A binder for this site on the DUF3263 domain-containing protein from Nocardia has to cover an exposed hydrophobic patch while accommodating the charged side chains and loop backbone around it. All structures and changes in binding described here come from computation, not measurement.

Target sequence: MNRHENDILEFATAWAPYGGNDAEAFVRFGLSSREFHTRLLRLLCSPAARILANTTVARLRAQCVDRLEHR

Starting minibinder, 93 residues: MSEEERARAIEELILEVLKGERFSSSDSMLRRLREVAEERGIPVSSMFREMANLFLRMKRDPRVGERIIRSLPPVNQKVLRELFEDYKRFLRR

The predicted pose of the binder on its target:
């Protein structure tokens, strides 16, 4: 078993300037939008996110909050 | 095997799983499809690309979509409808 946590952060960081890319995340990871952003939010609150710029972390957290507010 | 034949085989495998197993959540359905891809040596992205392609066909032709959904165990019908609506939302973003 491998850890895909770095892949999620790397993917999310690459798409952050565009507001994310849920369709590509689905194809790449096979995760629902809810599950992808739940995992991403956990990673942003973990030591794994220490190498990211504060502005990137803030943008990604905002993206997660937006996506996790579902109907 | 051609790309088209491979894609069709993956779609058939997806439908076989969705018809033969029961899922109470989108995440459990997706997790199982990842497991099946790994067991069969299918790249995970190939599996979910074909699932996305299936959703695009269902969007283009609602009659195809209804036939596919109605072929599933009732609990899976609800789950697949939820995933399909989520996927359509992804396209509008």
């Amino acid at each position: 078993m491998n850890r895909h946590e770095n892949d999620i952060l790397e993917f999310a960081t690459a798409w952050a300037p565009y507001g994310g890319n849920d369709a590509e995340a689905f194809v790449r990871f096979g995760l629902s939008s809810r599950e992808f952003h739940t995992r991403l939010l956990r990673l942003l609150c973990s030591p794994a996110a220490r190498i990211l710029a504060n502005t990137t972390v803030a943008r990604l957290r905002a993206q997660c909050v937006d996506r996790l507010e579902h109907r | 095997m051609s790309e088209e034949e491979r894609a069709r085989a993956i779609e058939e495998l997806i439908l076989e799983v969705l018809k033969g197993e029961r899922f109470s959540s989108s995440d459990s359905m997706l997790r199982r499809l990842r497991e099946v891809a790994e067991e069969r040596g299918i790249p995970v992205s190939s599996m979910f690309r074909e699932m996305a392609n299936l959703f695009l066909r269902m969007k283009r032709d609602p009659r195809v979509g209804e036939r596919i959904i109605r072929s599933l165990p009732p609990v899976n019908q609800k789950v697949l409808r939820e995933l399909f609506e989520d996927y359509k939302r992804f396209l509008r973003r």

The patch centers on target F26 and V27, on a helix that leads into a loop at G30, L31 and S32. Binder helices 2, 3 and 5 surround it. Each variant is compared with the template, meaning the best design so far.

## Variant 1: M51K

Binding to the target under M51K is predicted to be severely impaired. Binder M51, on helix 3, rests against target F26, whereas the lysine variant cannot be placed reliably. The likely cost is burying a charge beside an aromatic ring.

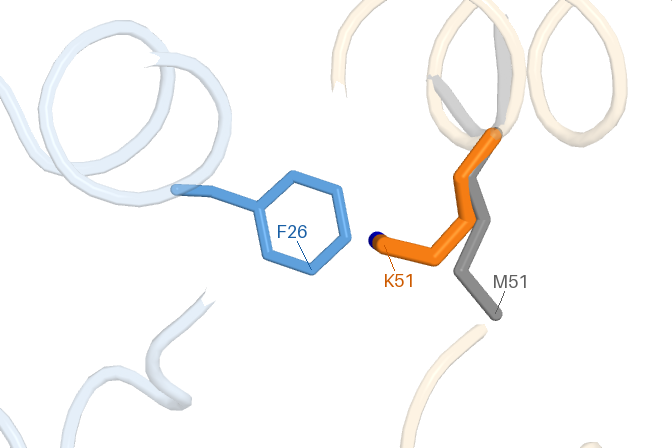
M51K overlaid on the template's pose near target F26, with the old side chain gray, the new one orange and target residues blue. Here and below, any dashes link polar atoms that lie close in one sampled model; the discussion ignores those that don't recur across predictions.

## Variant 2: A52I

The A52I variant is predicted to bind far worse. Both side chains touch target F26 from helix 3, but binder R34 loses its hydrogen bond to the target G30 backbone, and binder F90 leaves target A23. Branched isoleucine may wedge the surfaces apart.

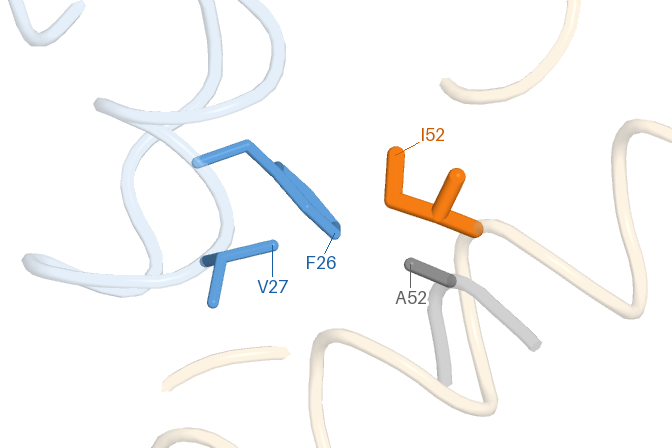
A52I beside target F26 and V27.

## Variant 3: L30F

Built from the same template, L30F is much the weaker binder in the model. Leucine on helix 2 fits against target F26, G30, L31 and S32. Phenylalanine yields no dependable complex, suggesting that shape matters here as well as hydrophobicity.

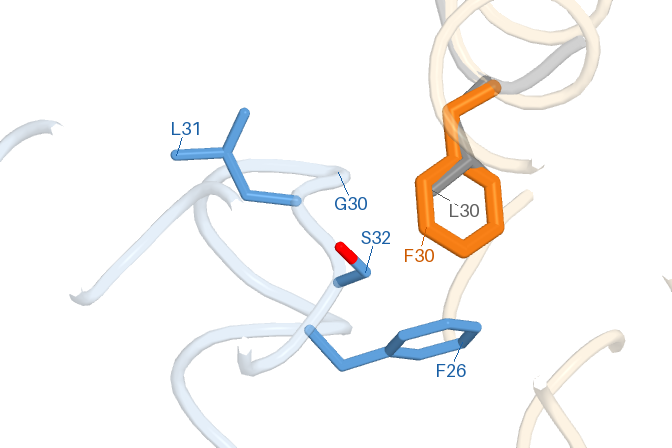
L30F with target F26, G30, L31 and S32.

## Variant 4: L30S

When introduced into this binder, L30S sharply impairs predicted binding. Serine hydrogen-bonds to the target G30 backbone, while binder R34 stops doing so. Despite new contacts from binder L83 and D86, nothing seems to replace leucine's nonpolar packing.

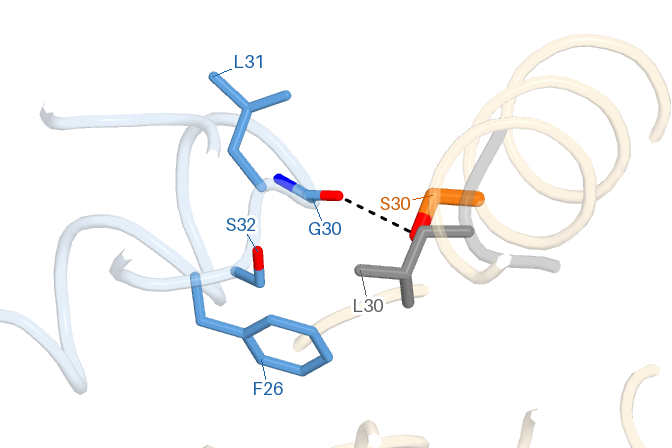
L30S with target F26, G30, L31 and S32.

## Variant 5: F48P

In the presence of F48P, modelled binding appears greatly diminished. Binder F48 covers target F26, V27 and G30, and with proline the binding arrangement becomes uncertain. Losing the ring and distorting helix 3 could both contribute.

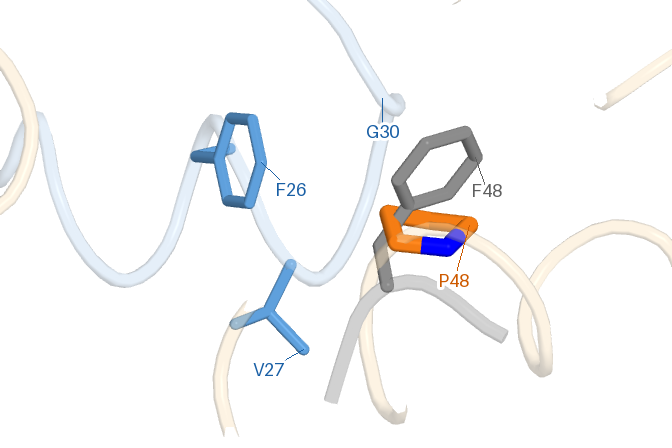
F48P facing target F26, V27 and G30.

## Variant 6: F90R

Taken on its own, F90R appears to favor predicted binding strongly. Phenylalanine on helix 5 touches target D22, A23 and S33. Arginine keeps these contacts, reaches target F26 and hydrogen-bonds to the backbone of target D22 and L31. Binder D86 also gains a hydrogen bond to the target S33 backbone.

The gain may reflect the new bonds, the removal of a rigid ring from a partly polar edge, or both. F90R joins the template.

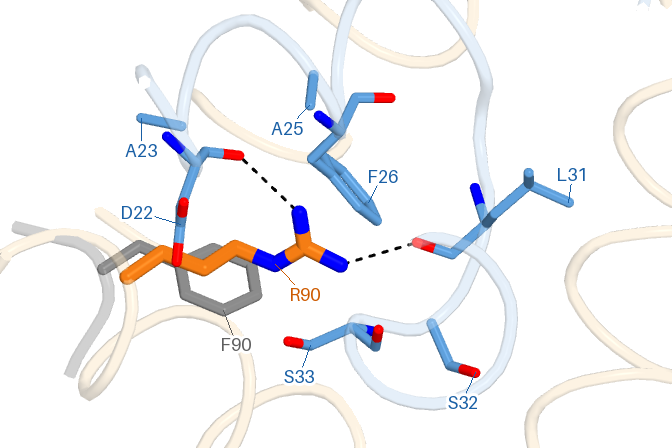
F90R among target D22, A23, F26, L31 and S33.

## Variant 7: L30W

Under L30W, computed binding is heavily impaired. Leucine's fit between target F26 and the loop gives way to a complex with no reliable geometry. Tryptophan is probably too large for this space.

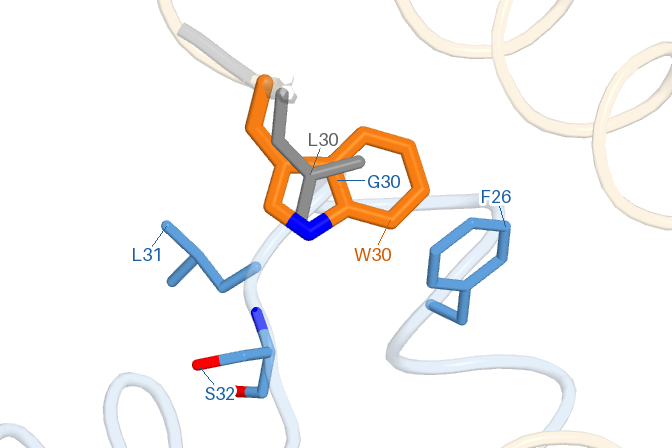
L30W overlaid on the template's pose near target F26, G30, L31 and S32.

## Variant 8: R49P

The R49P variant is expected to bind much worse. Proline still touches target V27, but other contacts shift: binder V44 and F55 gain packing, while binder R34 and D86 lose hydrogen bonds to the target backbone. Proline lacks an amide hydrogen and may bend helix 3.

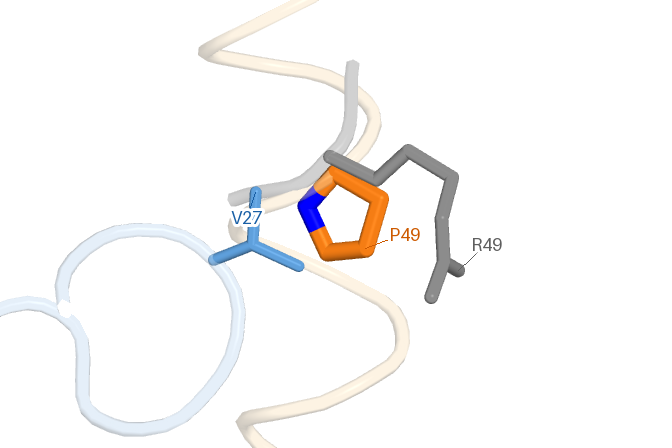
R49P next to target V27.

## Variant 9: R89G

Made from the template, R89G is predicted to be neither appreciably stronger nor weaker. Binder R89, on helix 5, touches target R71 and hydrogen-bonds to its backbone, whereas glycine makes no lasting contact. Relief of repulsion between the arginines may offset that loss. The template keeps R89.

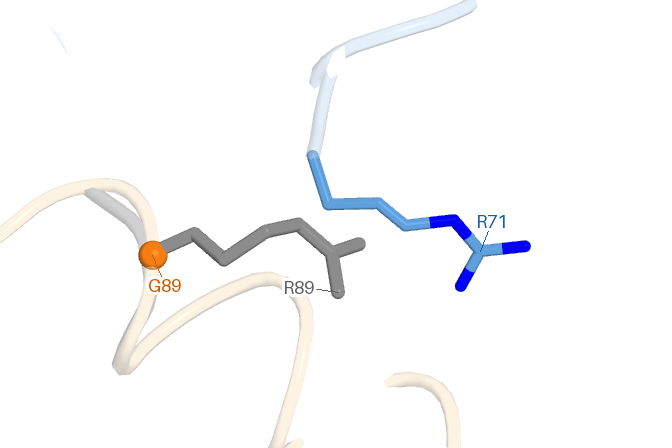
R89G near target R71.

## Variant 10: V44N

Introducing V44N has essentially no effect on predicted binding. Valine on helix 3 only grazes target V27 and R28, and asparagine brushes these and target F29. So peripheral a position seems to tolerate polarity. The substitution is not carried forward.

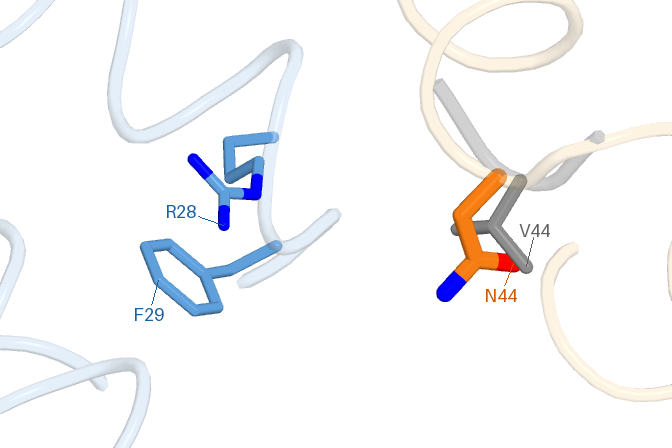
V44N near target R28 and F29.

## Variant 11: L91Y

With L91Y present, computed binding appears greatly diminished. Leucine on helix 5 hardly reaches target A23, and tyrosine has no persistent target contact. However, binder Y87 leaves target F26, and binder R90 loses its hydrogen bond to target D22 and its contact with target A23. The larger ring may act indirectly by displacing helix 5.

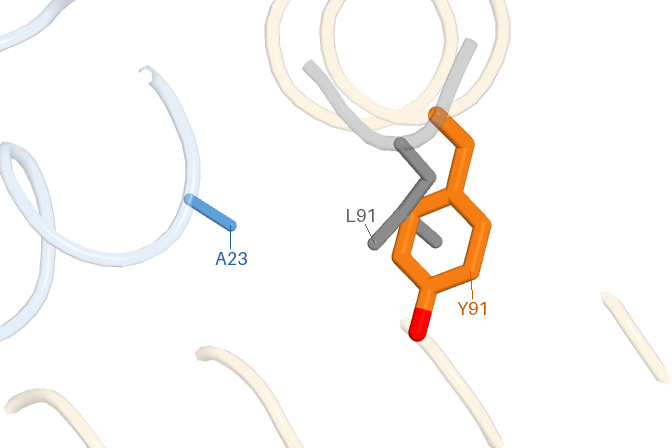
L91Y near target A23.

## Variant 12: L30F with R90

As a single substitution in the R90 template, L30F appears to disfavor modelled binding strongly. Leucine's contacts with target F26 and the loop again give way to an uncertain complex. The change on helix 5 apparently makes no room for a ring here.

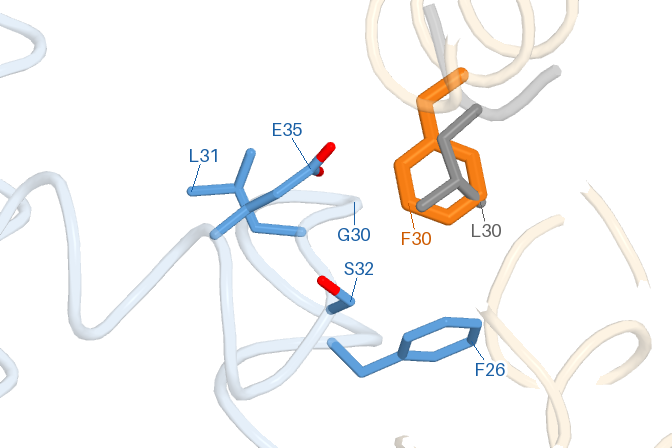
L30F with target F26, G30, L31, S32 and E35.

## Variant 13: D27E

Binding under D27E is predicted to be impaired. Both acids hydrogen-bond from helix 2 to target S32 and lie near target E35, but the longer glutamate presses against E35. Closer contact between negative side chains plausibly explains the penalty.

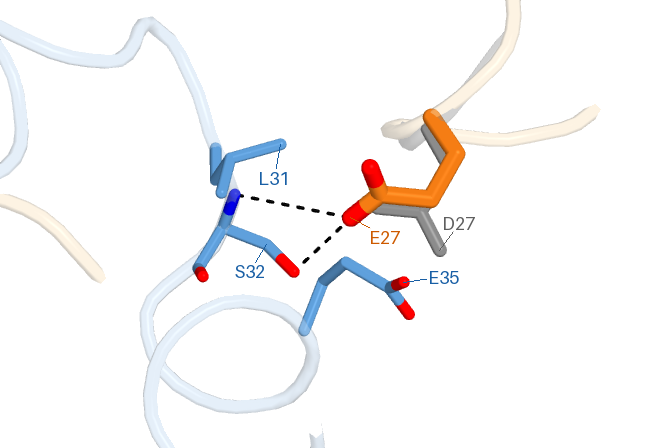
D27E beside target L31, S32 and E35.

## Variant 14: A52M

The A52M variant binds worse in the model. Alanine touches target F26, and methionine adds target A23 and V27. Meanwhile, binder R90 leaves target A23, and binder R34 loses its hydrogen bond to the target F29 backbone. Bulk again seems disruptive, though flexible methionine may adapt more easily than isoleucine.

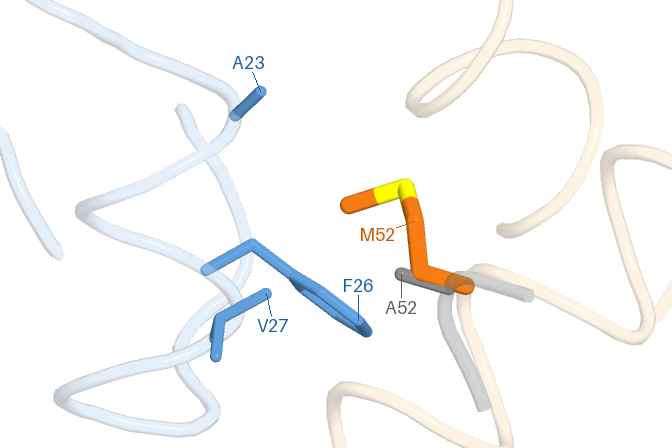
A52M facing target A23, F26 and V27.

## Variant 15: R90A

Built from the template, R90A is predicted to be the stronger binder. Alanine keeps contact with target D22 and A23 but gives up arginine's hydrogen bonds and longer reach. Elsewhere, binder R34 settles against target G30 and binder V44 against target F29.

Arginine's bonds therefore look dispensable. Its earlier advantage may have come mainly from removing phenylalanine, with small, helix-favoring alanine fitting more easily still. R90A joins the template.

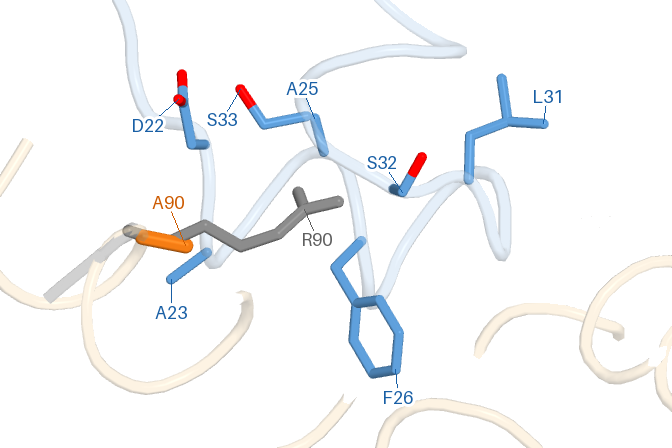
R90A among target D22, A23, F26, L31 and S33.

## Variant 16: D27Y

In the presence of D27Y, predicted binding appears diminished. Tyrosine lies against target E35 without charge repulsion but forfeits the hydrogen bond to target S32, which binder L30 also stops touching. A new salt bridge between binder D86 and target R71 does not appear to compensate. As with glutamate, a larger side chain seems to fit poorly.

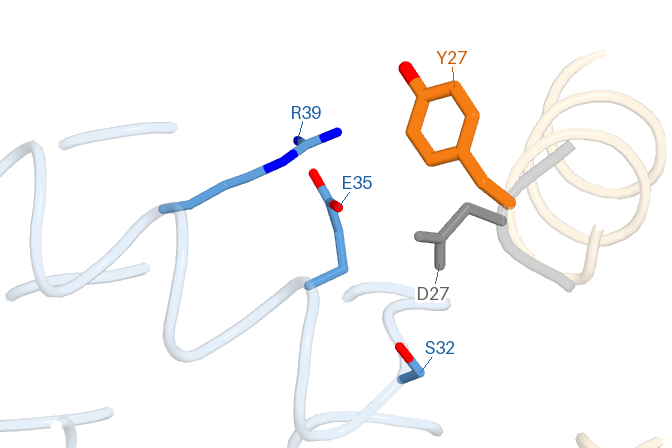
D27Y beside target S32, E35 and R39.

## Variant 17: L30W with A90

Taken alone in the A90 template, L30W appears to disfavor computed binding severely. Leucine contacts target F26, L31 and S32, while the tryptophan variant has no trustworthy placement. Crowding is again the likely cause.

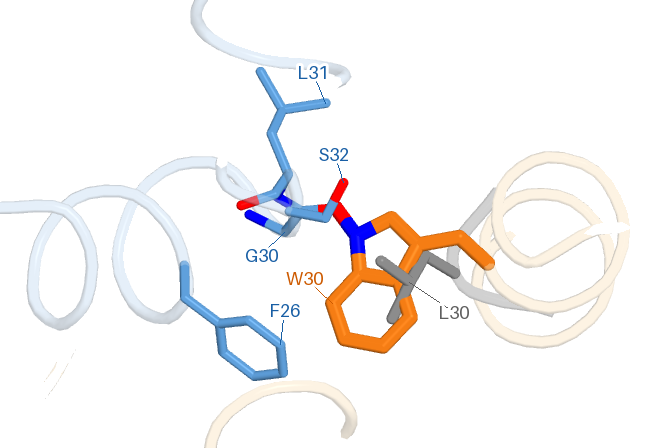
L30W with target F26, G30, L31 and S32.

## What the target wants

The best design is variant 15, which differs from the start only by F90A and is predicted to bind far better, with a confidently modelled interface.

Final sequence: MSEEERARAIEELILEVLKGERFSSSDSMLRRLREVAEERGIPVSSMFREMANLFLRMKRDPRVGERIIRSLPPVNQKVLRELFEDYKRALRR

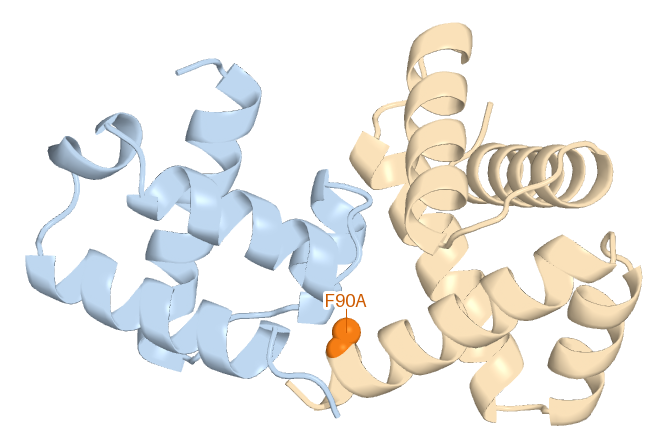
The final complex, with the target pale blue, the binder pale orange and the side chain changed by F90A as orange spheres.

The predictions favor a close hydrophobic enclosure of target F26, formed by binder L30, F48, M51, A52, F55 and Y87, although the last two are not varied here. Among the residues compared, they prefer medium-sized leucine at binder position 30, aromatic phenylalanine at 48, uncharged methionine at 51 and small alanine at 52. At the rim, they favor alanine at binder position 90, against target D22 and A23, and a short aspartate at binder position 27 that hydrogen-bonds to target S32. In the final model, binder R34 also bonds to the target G30 backbone, and binder R49 forms a salt bridge with target E24.

Binder positions 44 and 89 tolerate the substitutions tried. The predictions argue against proline in helix 3, a buried charge at binder position 51, aromatic rings or serine at 30, and extra bulk at 27, 52, 90 or 91. On this surface, they favor side chains that fit over those that simply add contacts.